Shaping a nanobody against a DUF2911 domain-containing protein

A site built from loops and short stretches of strand poses a mixed chemical problem. On the target, a DUF2911 domain-containing protein, prolines and aromatic rings lay among charged side chains and exposed backbone, so a binder had to cover nonpolar surface while satisfying the polar groups it buried.

The target sequence was: MHLRSLALAACCTLLTTATTLQINAQSGGVQTDSAQPSSKPVASPPATAEVSLNGKQLTIKYNSPRLKGRTIGTTIVPYGQVWRTGANPATTFITATNLKIGTLDVPAGTYTLYTLPSASQWLLIVNKQTGQWGTDYSQAKDLGRTPMTSKTLPASQENMSISFDHTKGATTELHVKWATTDEYVTVKAE

The starting nanobody was: QVQLVESGGALVQPGGSLRLSCAASGFTFSDSLMRWYRQAPGKEREWVAGIIPQRDVISYEDSVKGRFTISRDDARNTVYLQMNSLKPEDTAVYYCAARMYSDDPFDPGIEYWGQGTQVTVSS

Structure prediction before any mutation:
């Protein structure tokens, strides 16, 4: 056994192992090889967005799909169809205070957020049904709908995200971002 | 193969309590939306309660809030429905349903159903 050869191999093996662990924290490029136990990432993993307005919590719980080379408006977010604004279970919105969301008055409570994607103007849909699979949409349960404002992101975003941005006092912006799409609406605590 | 087996349905008097169980097999239970539905004679099947494990989100139909409690035990692959303060209007076949998570954000998914368990509330 040659200790000199083991030292070089151990160094490369450790760097390869560390790189492999780092790569597993990143999106998409990981090759599954062989006999290792399958450790698949959760499909469209869970994510949370939170903000406090006047000491009252707003929370969005959703599942965050990856783009995987698909095109918004055609292959994965067809325009003109109500979208769960995420993946798997419906996107849950919890507010501890009454809100104005765009043009819509939203009492404190728990809701589902849907969107109606469009090439021109998206709508945010606040729906009173909760806990359902995201494609089990019922328009009869809508609290209401409000227009969103479109922006183009400077670089494509692989992971869909929901966030509260530009919070100032009792006002924030609810953003839905994916690929180069950024759709948002103003949210104000009342 | 996916199997959902409900148990615990019985005849009870108004104001009584029952606990339903749904034993699941053939899929990754922790990556699933679990729900209870019910169907009264001559009516459409209606949603009763749901539990999302990865978000700790629990939801109920308005008519059962405060009376019914859904829970899950991932170690036993079982979802429960504790039903208190039962009313004649709660008489139905109760079904467990599951949808497994997928990689496609527009996948409607396949919903799997148990055979149901009869709950009868009669004076």
């Amino acid at each position: 056994m040659h200790l000199r050869s083991l030292a070089l191999a151990a160094c490369c093996t450790l760097l390869t192992t560390a790189t492999t662990l780092q790569i597993n924290a990143q999106s998409g490029g990981v090759q599954t090889d062989s006999a290792q136990p399958s450790s698949k990432p959760v499909a469209s993993p869970p994510a949370t967005a939170e903000v406090s307005l006047n000491g009252k919590q707003l929370t969005i719980k959703y599942n965050s799909p990856r783009l995987k080379g698909r095109t918004i408006g055609t292959t994965i977010v067809p325009y003109g169809q109500v979208w769960r604004t995420g993946a798997n279970p419906a996107t849950t919105f919890i507010t501890a205070t009454n809100l104005k969301i765009g043009t819509l008055d939203v009492p404190a409570g728990t809701y589902t957020l849907y969107t109606l994607p469009s090439a021109s103007q998206w709508l945010l849909i606040v729906n009173k049904q909760t806990g359902q699979w995201g494609t089990d949409y019922s328009q009869a349960k809508d609290l209401g709908r409000t227009p969103m404002t479109s922006k183009t992101l400077p670089a494509s975003q692989e992971n869909m995200s929901i966030s509260f941005d530009h919070t100032k006092g009792a006002t924030t912006e609810l953003h839905v971002k994916w690929a180069t799409t950024d759709e948002y609406v103003t949210v104000k605590a009342e | 193969q996916v199997q959902l087996v409900e148990s615990g349905g019985a005849l009870v008097q108004p104001g009584g309590s029952l606990r339903l169980s749904c034993a699941a097999s053939g899929f990754t239970f922790s990556d699933s939306l679990m729900r209870w539905y019910r169907q009264a004679p001559g009516k459409e099947r209606e949603w009763v309660a749901g539990i999302i494990p990865q978000r700790d989100v629990i939801s109920y139909e308005d008519s059962v809030k405060g009376r019914f409690t859904i829970s899950r035990d991932d170690a036993r692959n079982t979802v429960y429905l504790q039903m208190n303060s039962l009313k004649p209007e709660d008489t139905a076949v109760y079904y467990c349903a599951a949808r497994m998570y997928s990689d496609d954000p527009f996948d409607p998914g396949i919903e799997y159903w148990g055979q149901g368990t009869q709950v009868t509330v009669s004076s």

All structures were computed, and every verdict on binding came from those modelled interfaces rather than from measurement. Numbering ran sequentially along each chain, without an antibody scheme.

The nanobody's first binding loop, CDR1, rested on target Gln132 and Trp133. CDR2 reached from target Pro46 to Thr130, while CDR3 spread over target Ile76, Arg84, Asn88 and their neighbours. Each round altered the reference, the best design so far, beginning with this one.

Round 1 changed aspartate 103 to tryptophan in CDR3, and predicted affinity stayed about the same. The aspartate had rested against target Ala43, whereas the indole only grazed Ala43 and Asp33. The binder shifted and lost contacts elsewhere, and the substitution was not kept.

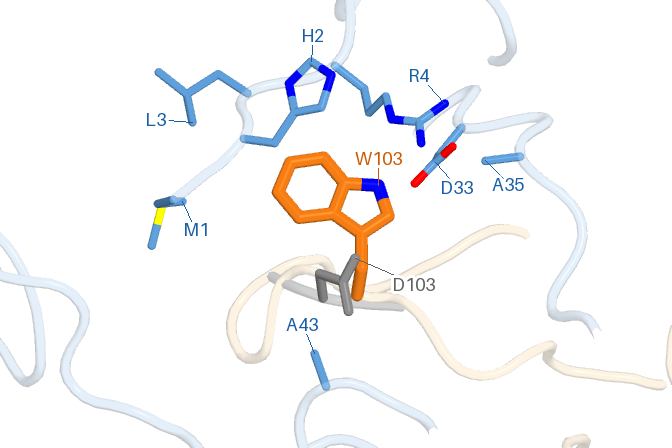
Aspartate 103 to tryptophan is shown near target Asp33 and Ala43, with the old side chain gray and overlaid on the new pose, the new one orange and target residues blue. Each close-up shows one of several predicted models, with close polar atoms joined by dashes; the text goes by what most predictions agree on, which may be fewer bonds.

Round 2 combined tyrosine 101 to threonine with aspartate 107 to tyrosine in CDR3, and the pair came out behind in the prediction. Tyr101 had covered target Asn88, Pro89 and Trp133, while the backbone of Asp107 hydrogen-bonded to target Arg84 and Trp133. The variant could not be placed reliably, and neither substitution could be blamed alone.

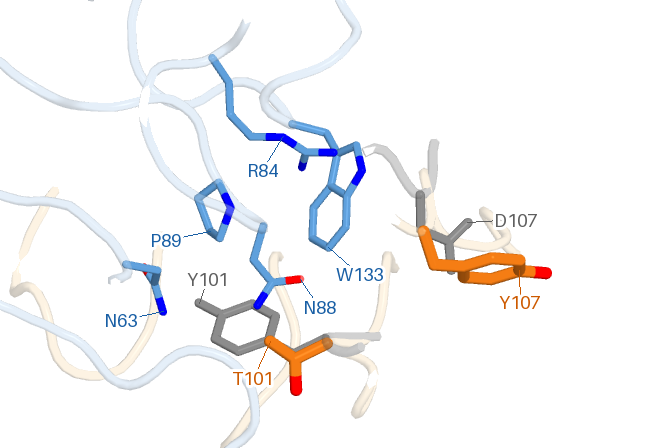
Tyrosine 101 to threonine and aspartate 107 to tyrosine are overlaid on the earlier pose near target Arg84 and Trp133.

In round 3, arginine 55 to glutamate in CDR2 was predicted to impair binding. The arginine had hydrogen-bonded to target Asn63 and the backbone of Lys61, Pro89 and Ala90. A carboxylate cannot donate to backbone carbonyls and may have been an unwelcome charge there, though no dependable pose emerged to confirm this.

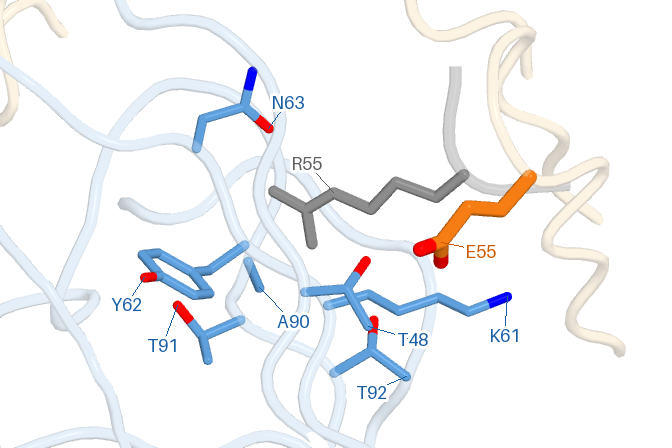
Arginine 55 to glutamate is overlaid on the earlier pose beside target Lys61, Tyr62 and Asn63.

Round 4 took aspartate 107 to proline, and predicted affinity decreased. The variant's placement was uncertain. Proline lacks an amide hydrogen and restricts the chain, so it may have disrupted this position's backbone hydrogen bonds to target Arg84 and Trp133.

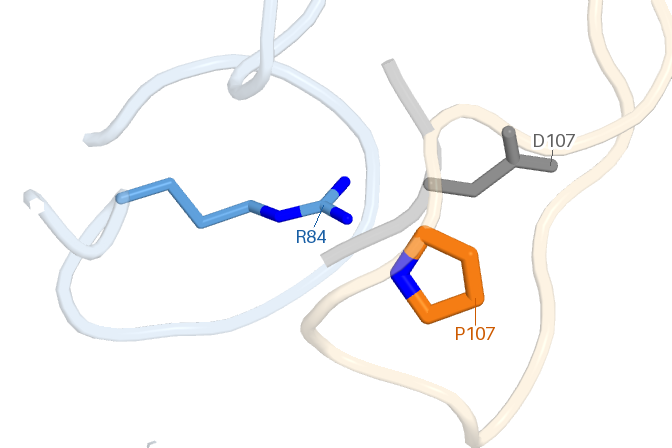
Aspartate 107 to proline is shown with target Arg84.

Round 5 paired leucine 33 to threonine in CDR1 with arginine 99 to isoleucine in CDR3, leaving the nanobody less likely to bind, by the model. Both original residues had leaned on target Trp133, and the arginine had formed a salt bridge with target Asp136, which isoleucine cannot do. No reliable pose resulted, and the two effects could not be separated.

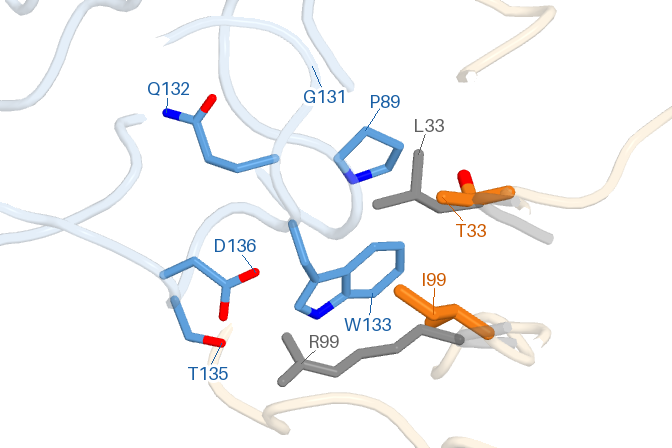
Leucine 33 to threonine and arginine 99 to isoleucine appear near target Gln132, Trp133 and Asp136.

In round 6, proline 105 to valine in CDR3 came out about level in the prediction. Despite a shifted pose, valine preserved the backbone hydrogen bond to target Arg84 and the packing against Pro65, Ala87 and Trp178, adding Ile76. Either compact nonpolar residue seemed to serve, and the starting design remained the reference.

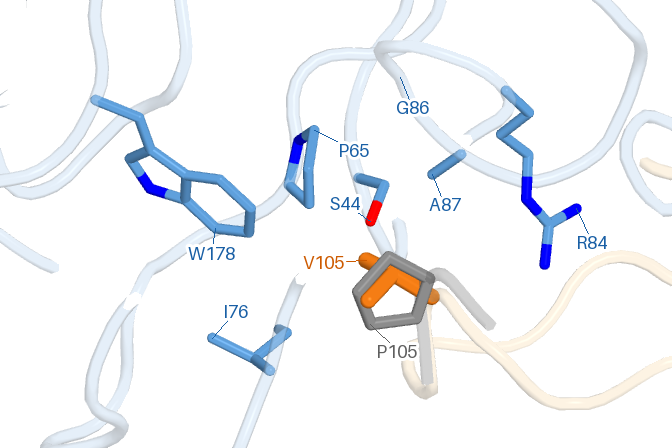
Proline 105 to valine is shown among target Pro65, Ile76, Ala87 and Trp178.

Round 7 changed arginine 55 to leucine, and predicted affinity increased greatly. The binder resettled, giving up the arginine's side-chain hydrogen bonds but keeping the backbone bond to target Lys61. Leucine lay against target Pro46, Lys61 and Tyr62, whose rings and methylene groups apparently suited a hydrocarbon better than either charge. This variant became the reference.

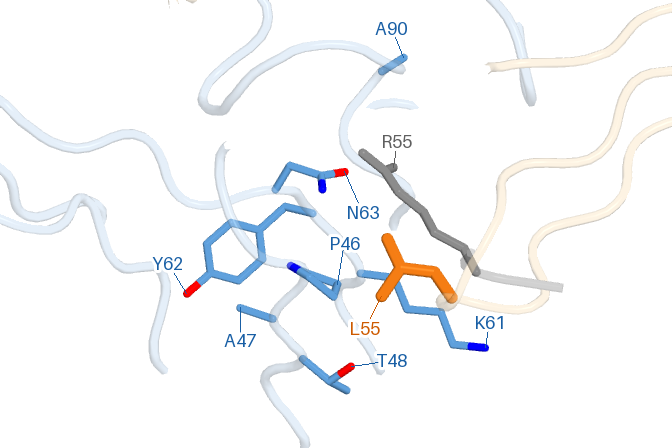
Arginine 55 to leucine is shown beside target Pro46, Lys61 and Tyr62.

With glutamine 54 to aspartate in CDR2, the round 8 variant was predicted to bind far more weakly. The pose moved, but both residues rested on target Pro46, so the contacts did not explain the loss.

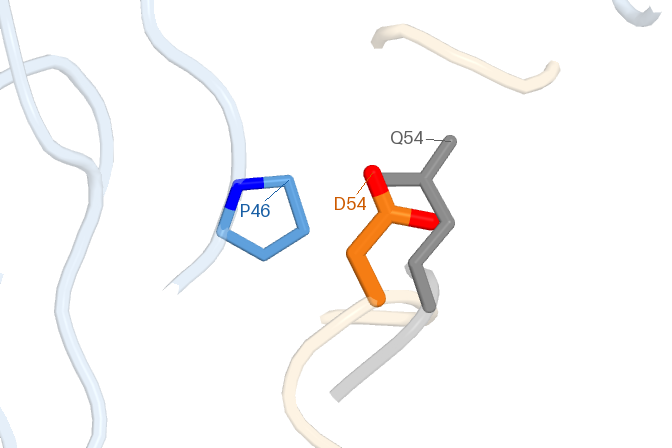
Glutamine 54 to aspartate appears by target Pro46, with the old binder overlaid on the new pose.

Round 9 took serine 59 to glycine in CDR2, and predicted affinity decreased. Serine had hydrogen-bonded to target Thr130 and Gly131, which glycine merely brushed. The shifted binder gained contacts elsewhere, including salt bridges to target Arg70 and Lys141, but these apparently did not repay the missing hydroxyl.

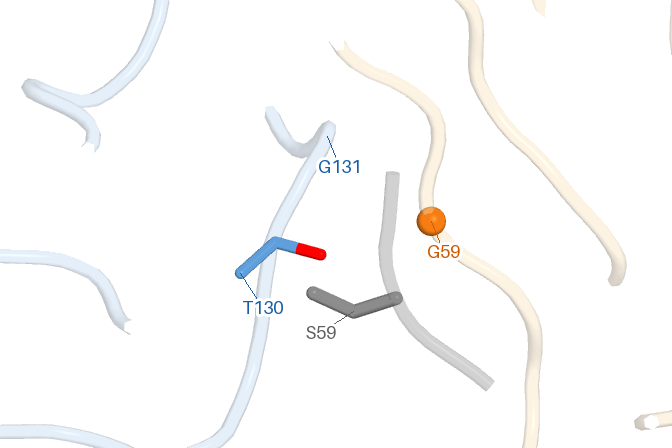
Serine 59 to glycine is shown with target Thr130 and Gly131.

In round 10, leucine 55 to phenylalanine came out behind in the prediction. The ring kept contact with target Lys61 and Tyr62 but not Pro46, and as the pose moved, binder Pro105 left target Ile76. Shape thus seemed to matter alongside hydrophobicity.

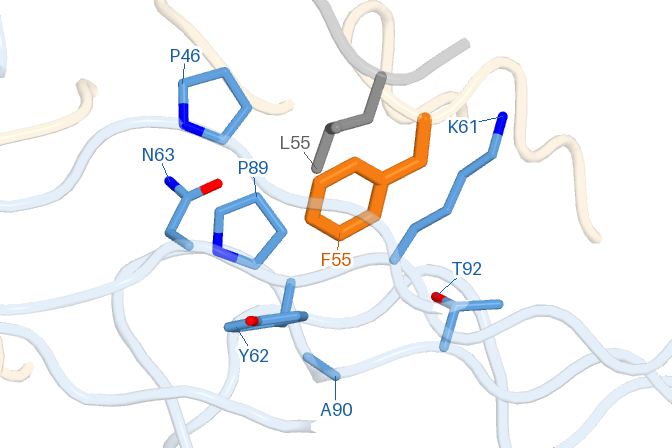
Leucine 55 to phenylalanine is shown near target Pro46, Lys61 and Tyr62.

Round 11 joined proline 53 to isoleucine with glutamine 54 to aspartate, and the variant was predicted to bind more tightly. Position 53 made no steady target contact before or after. Binder Asp54 stayed on target Pro46 and added a hydrogen bond to target Asn63, which binder Tyr101 now also touched. Since aspartate alone had fared so badly, replacing the neighbouring proline may have let CDR2 present it differently. Both substitutions entered the reference.

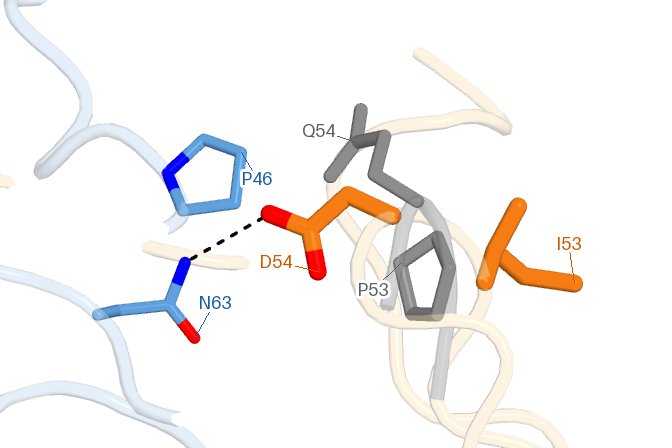
Proline 53 to isoleucine and glutamine 54 to aspartate appear with target Pro46 and Asn63.

Round 12 combined leucine 33 to valine with valine 57 to tyrosine, and predicted affinity fell sharply. Leu33 had contacted target Gln132 and Trp133, and Val57, in CDR2, target Lys61 and Thr92. Shortening one or enlarging the other could have spoiled the fit, but without a trustworthy pose this remained conjecture.

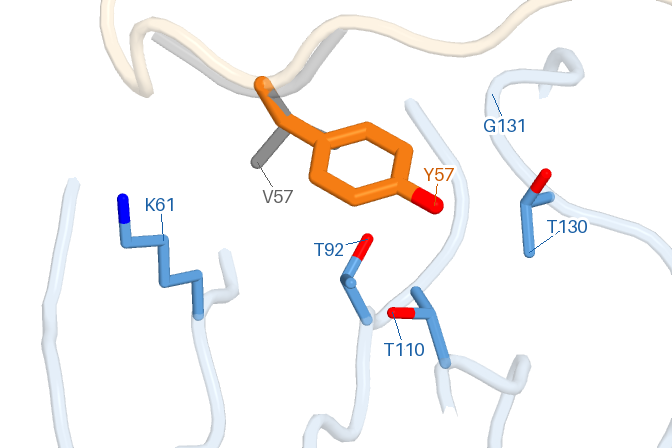
Valine 57 to tyrosine is overlaid on the earlier pose near target Lys61 and Thr92.

In round 13, methionine 100 to proline in CDR3 was predicted to improve binding. Both residues only skimmed target Trp133, so direct contacts offered no explanation. Proline may have steadied the loop between binder Arg99 and Tyr101. It was carried into the reference.

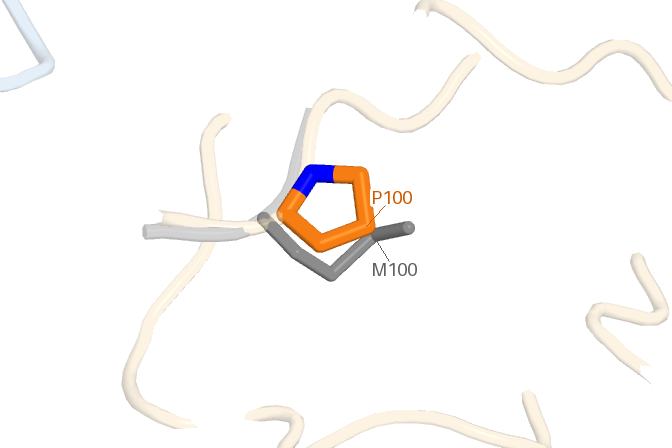
Methionine 100 to proline is shown with no target residue near enough to draw.

Round 14 made isoleucine 52 to leucine in CDR2 together with aspartate 107 to serine, and the variant was predicted to bind more weakly. Position 52 still met target Pro89, and the serine backbone bonded to target Trp133 as well as Arg84. Binder Tyr101 lost touch with target Asn63, a possible cost that could not be assigned to either substitution.

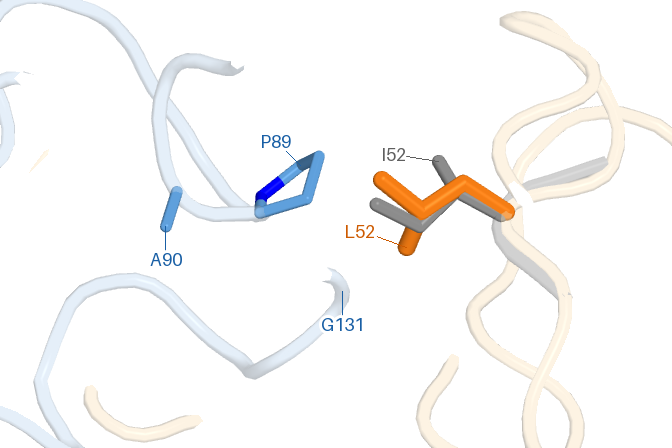
Isoleucine 52 to leucine appears near target Pro89, with the old binder overlaid on the new pose.

Serine 59 to histidine, in round 15, made binding less likely, by the model. The imidazole lay against target Thr130 and Gly131 without serine's hydrogen bond to Thr130, and binder Pro105 left target Ala87 as the pose shifted. Taken with glycine, this suggested a preference for a small hydroxyl side chain.

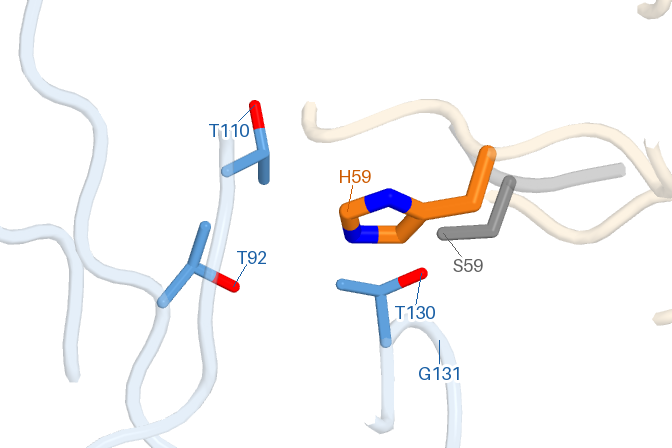
Serine 59 to histidine is shown beside target Thr130 and Gly131.

Round 16 changed tyrosine 101 to leucine, which came out far behind in the prediction. Leucine still reached target Asn88, Pro89 and Trp133, but not Asn63. The broad aromatic ring probably filled this space in a way the shorter, branched chain could not.

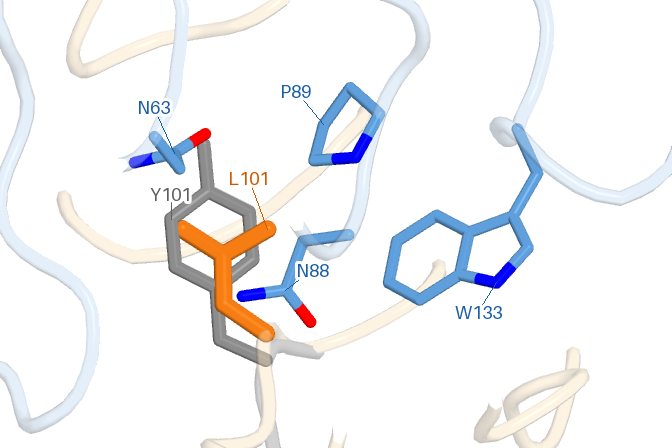
Tyrosine 101 to leucine appears among target Asn63, Asn88, Pro89 and Trp133, with the old binder overlaid on the new pose.

Round 17 paired aspartate 54 to leucine with aspartate 107 to isoleucine, and predicted affinity decreased. Leu54 touched target Val42 and Pro46 but lost the hydrogen bond to Asn63, although binder Tyr101 gained one there. Ile107 only grazed target Arg84, without the backbone bond. Either polar loss could have contributed.

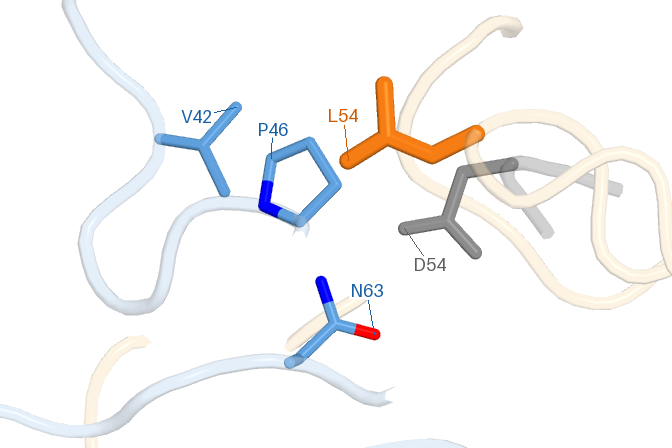
Aspartate 54 to leucine is shown with target Val42, Pro46 and Asn63.

In round 18, aspartate 31 to glycine in CDR1 and isoleucine 52 to phenylalanine were together predicted to impair binding severely. Position 31 made only glancing contacts either way, while phenylalanine extended beyond target Pro89 to Gly131 and Gln132. In the shifted pose, binder Tyr101 gained contacts along target Val42 to Ser44, but both it and binder Asp54 lost target Asn63, and binder Ser59 no longer packed against target Thr130. The rearrangement seemed a poor trade, with neither substitution isolated as its cause.

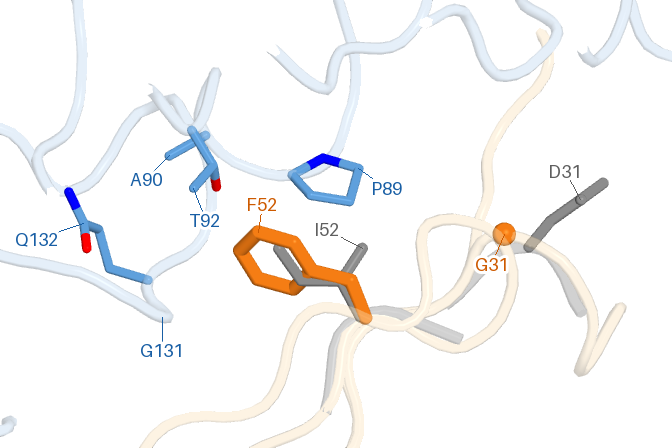
Aspartate 31 to glycine and isoleucine 52 to phenylalanine appear with target Pro89, Gly131 and Gln132, the old binder overlaid on the new pose.

The best design overall was the round 13 reference, carrying Ile53, Asp54, Leu55 and Pro100. It came out far ahead of the start in the prediction, with a confidently modelled interface.

Its sequence was: QVQLVESGGALVQPGGSLRLSCAASGFTFSDSLMRWYRQAPGKEREWVAGIIIDLDVISYEDSVKGRFTISRDDARNTVYLQMNSLKPEDTAVYYCAARPYSDDPFDPGIEYWGQGTQVTVSS

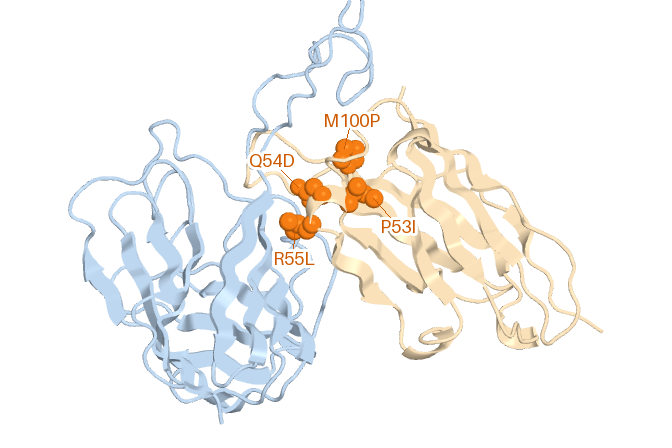
The whole final complex shows the target in pale blue and the binder in pale orange, with side chains that differ from the start as orange spheres.

In CDR2, the predictions favored leucine at 55 against target Pro46, Lys61 and Tyr62, and serine at 59 bonding to target Thr130. Aspartate at 54, facing target Asn63, was favored only alongside isoleucine at 53. In CDR3, they favored proline at 100, tyrosine at 101 against target Pro89 and Trp133, and a compact nonpolar residue at 105. Binder Leu33, Ile52, Val57 and the salt-bridging Arg99 also carried the interface, though they were varied only in pairs. The predictions argued against a charge or an aromatic ring at 55, glycine or histidine at 59, losing the ring at 101, and proline at 107, where the binder's backbone met target Arg84.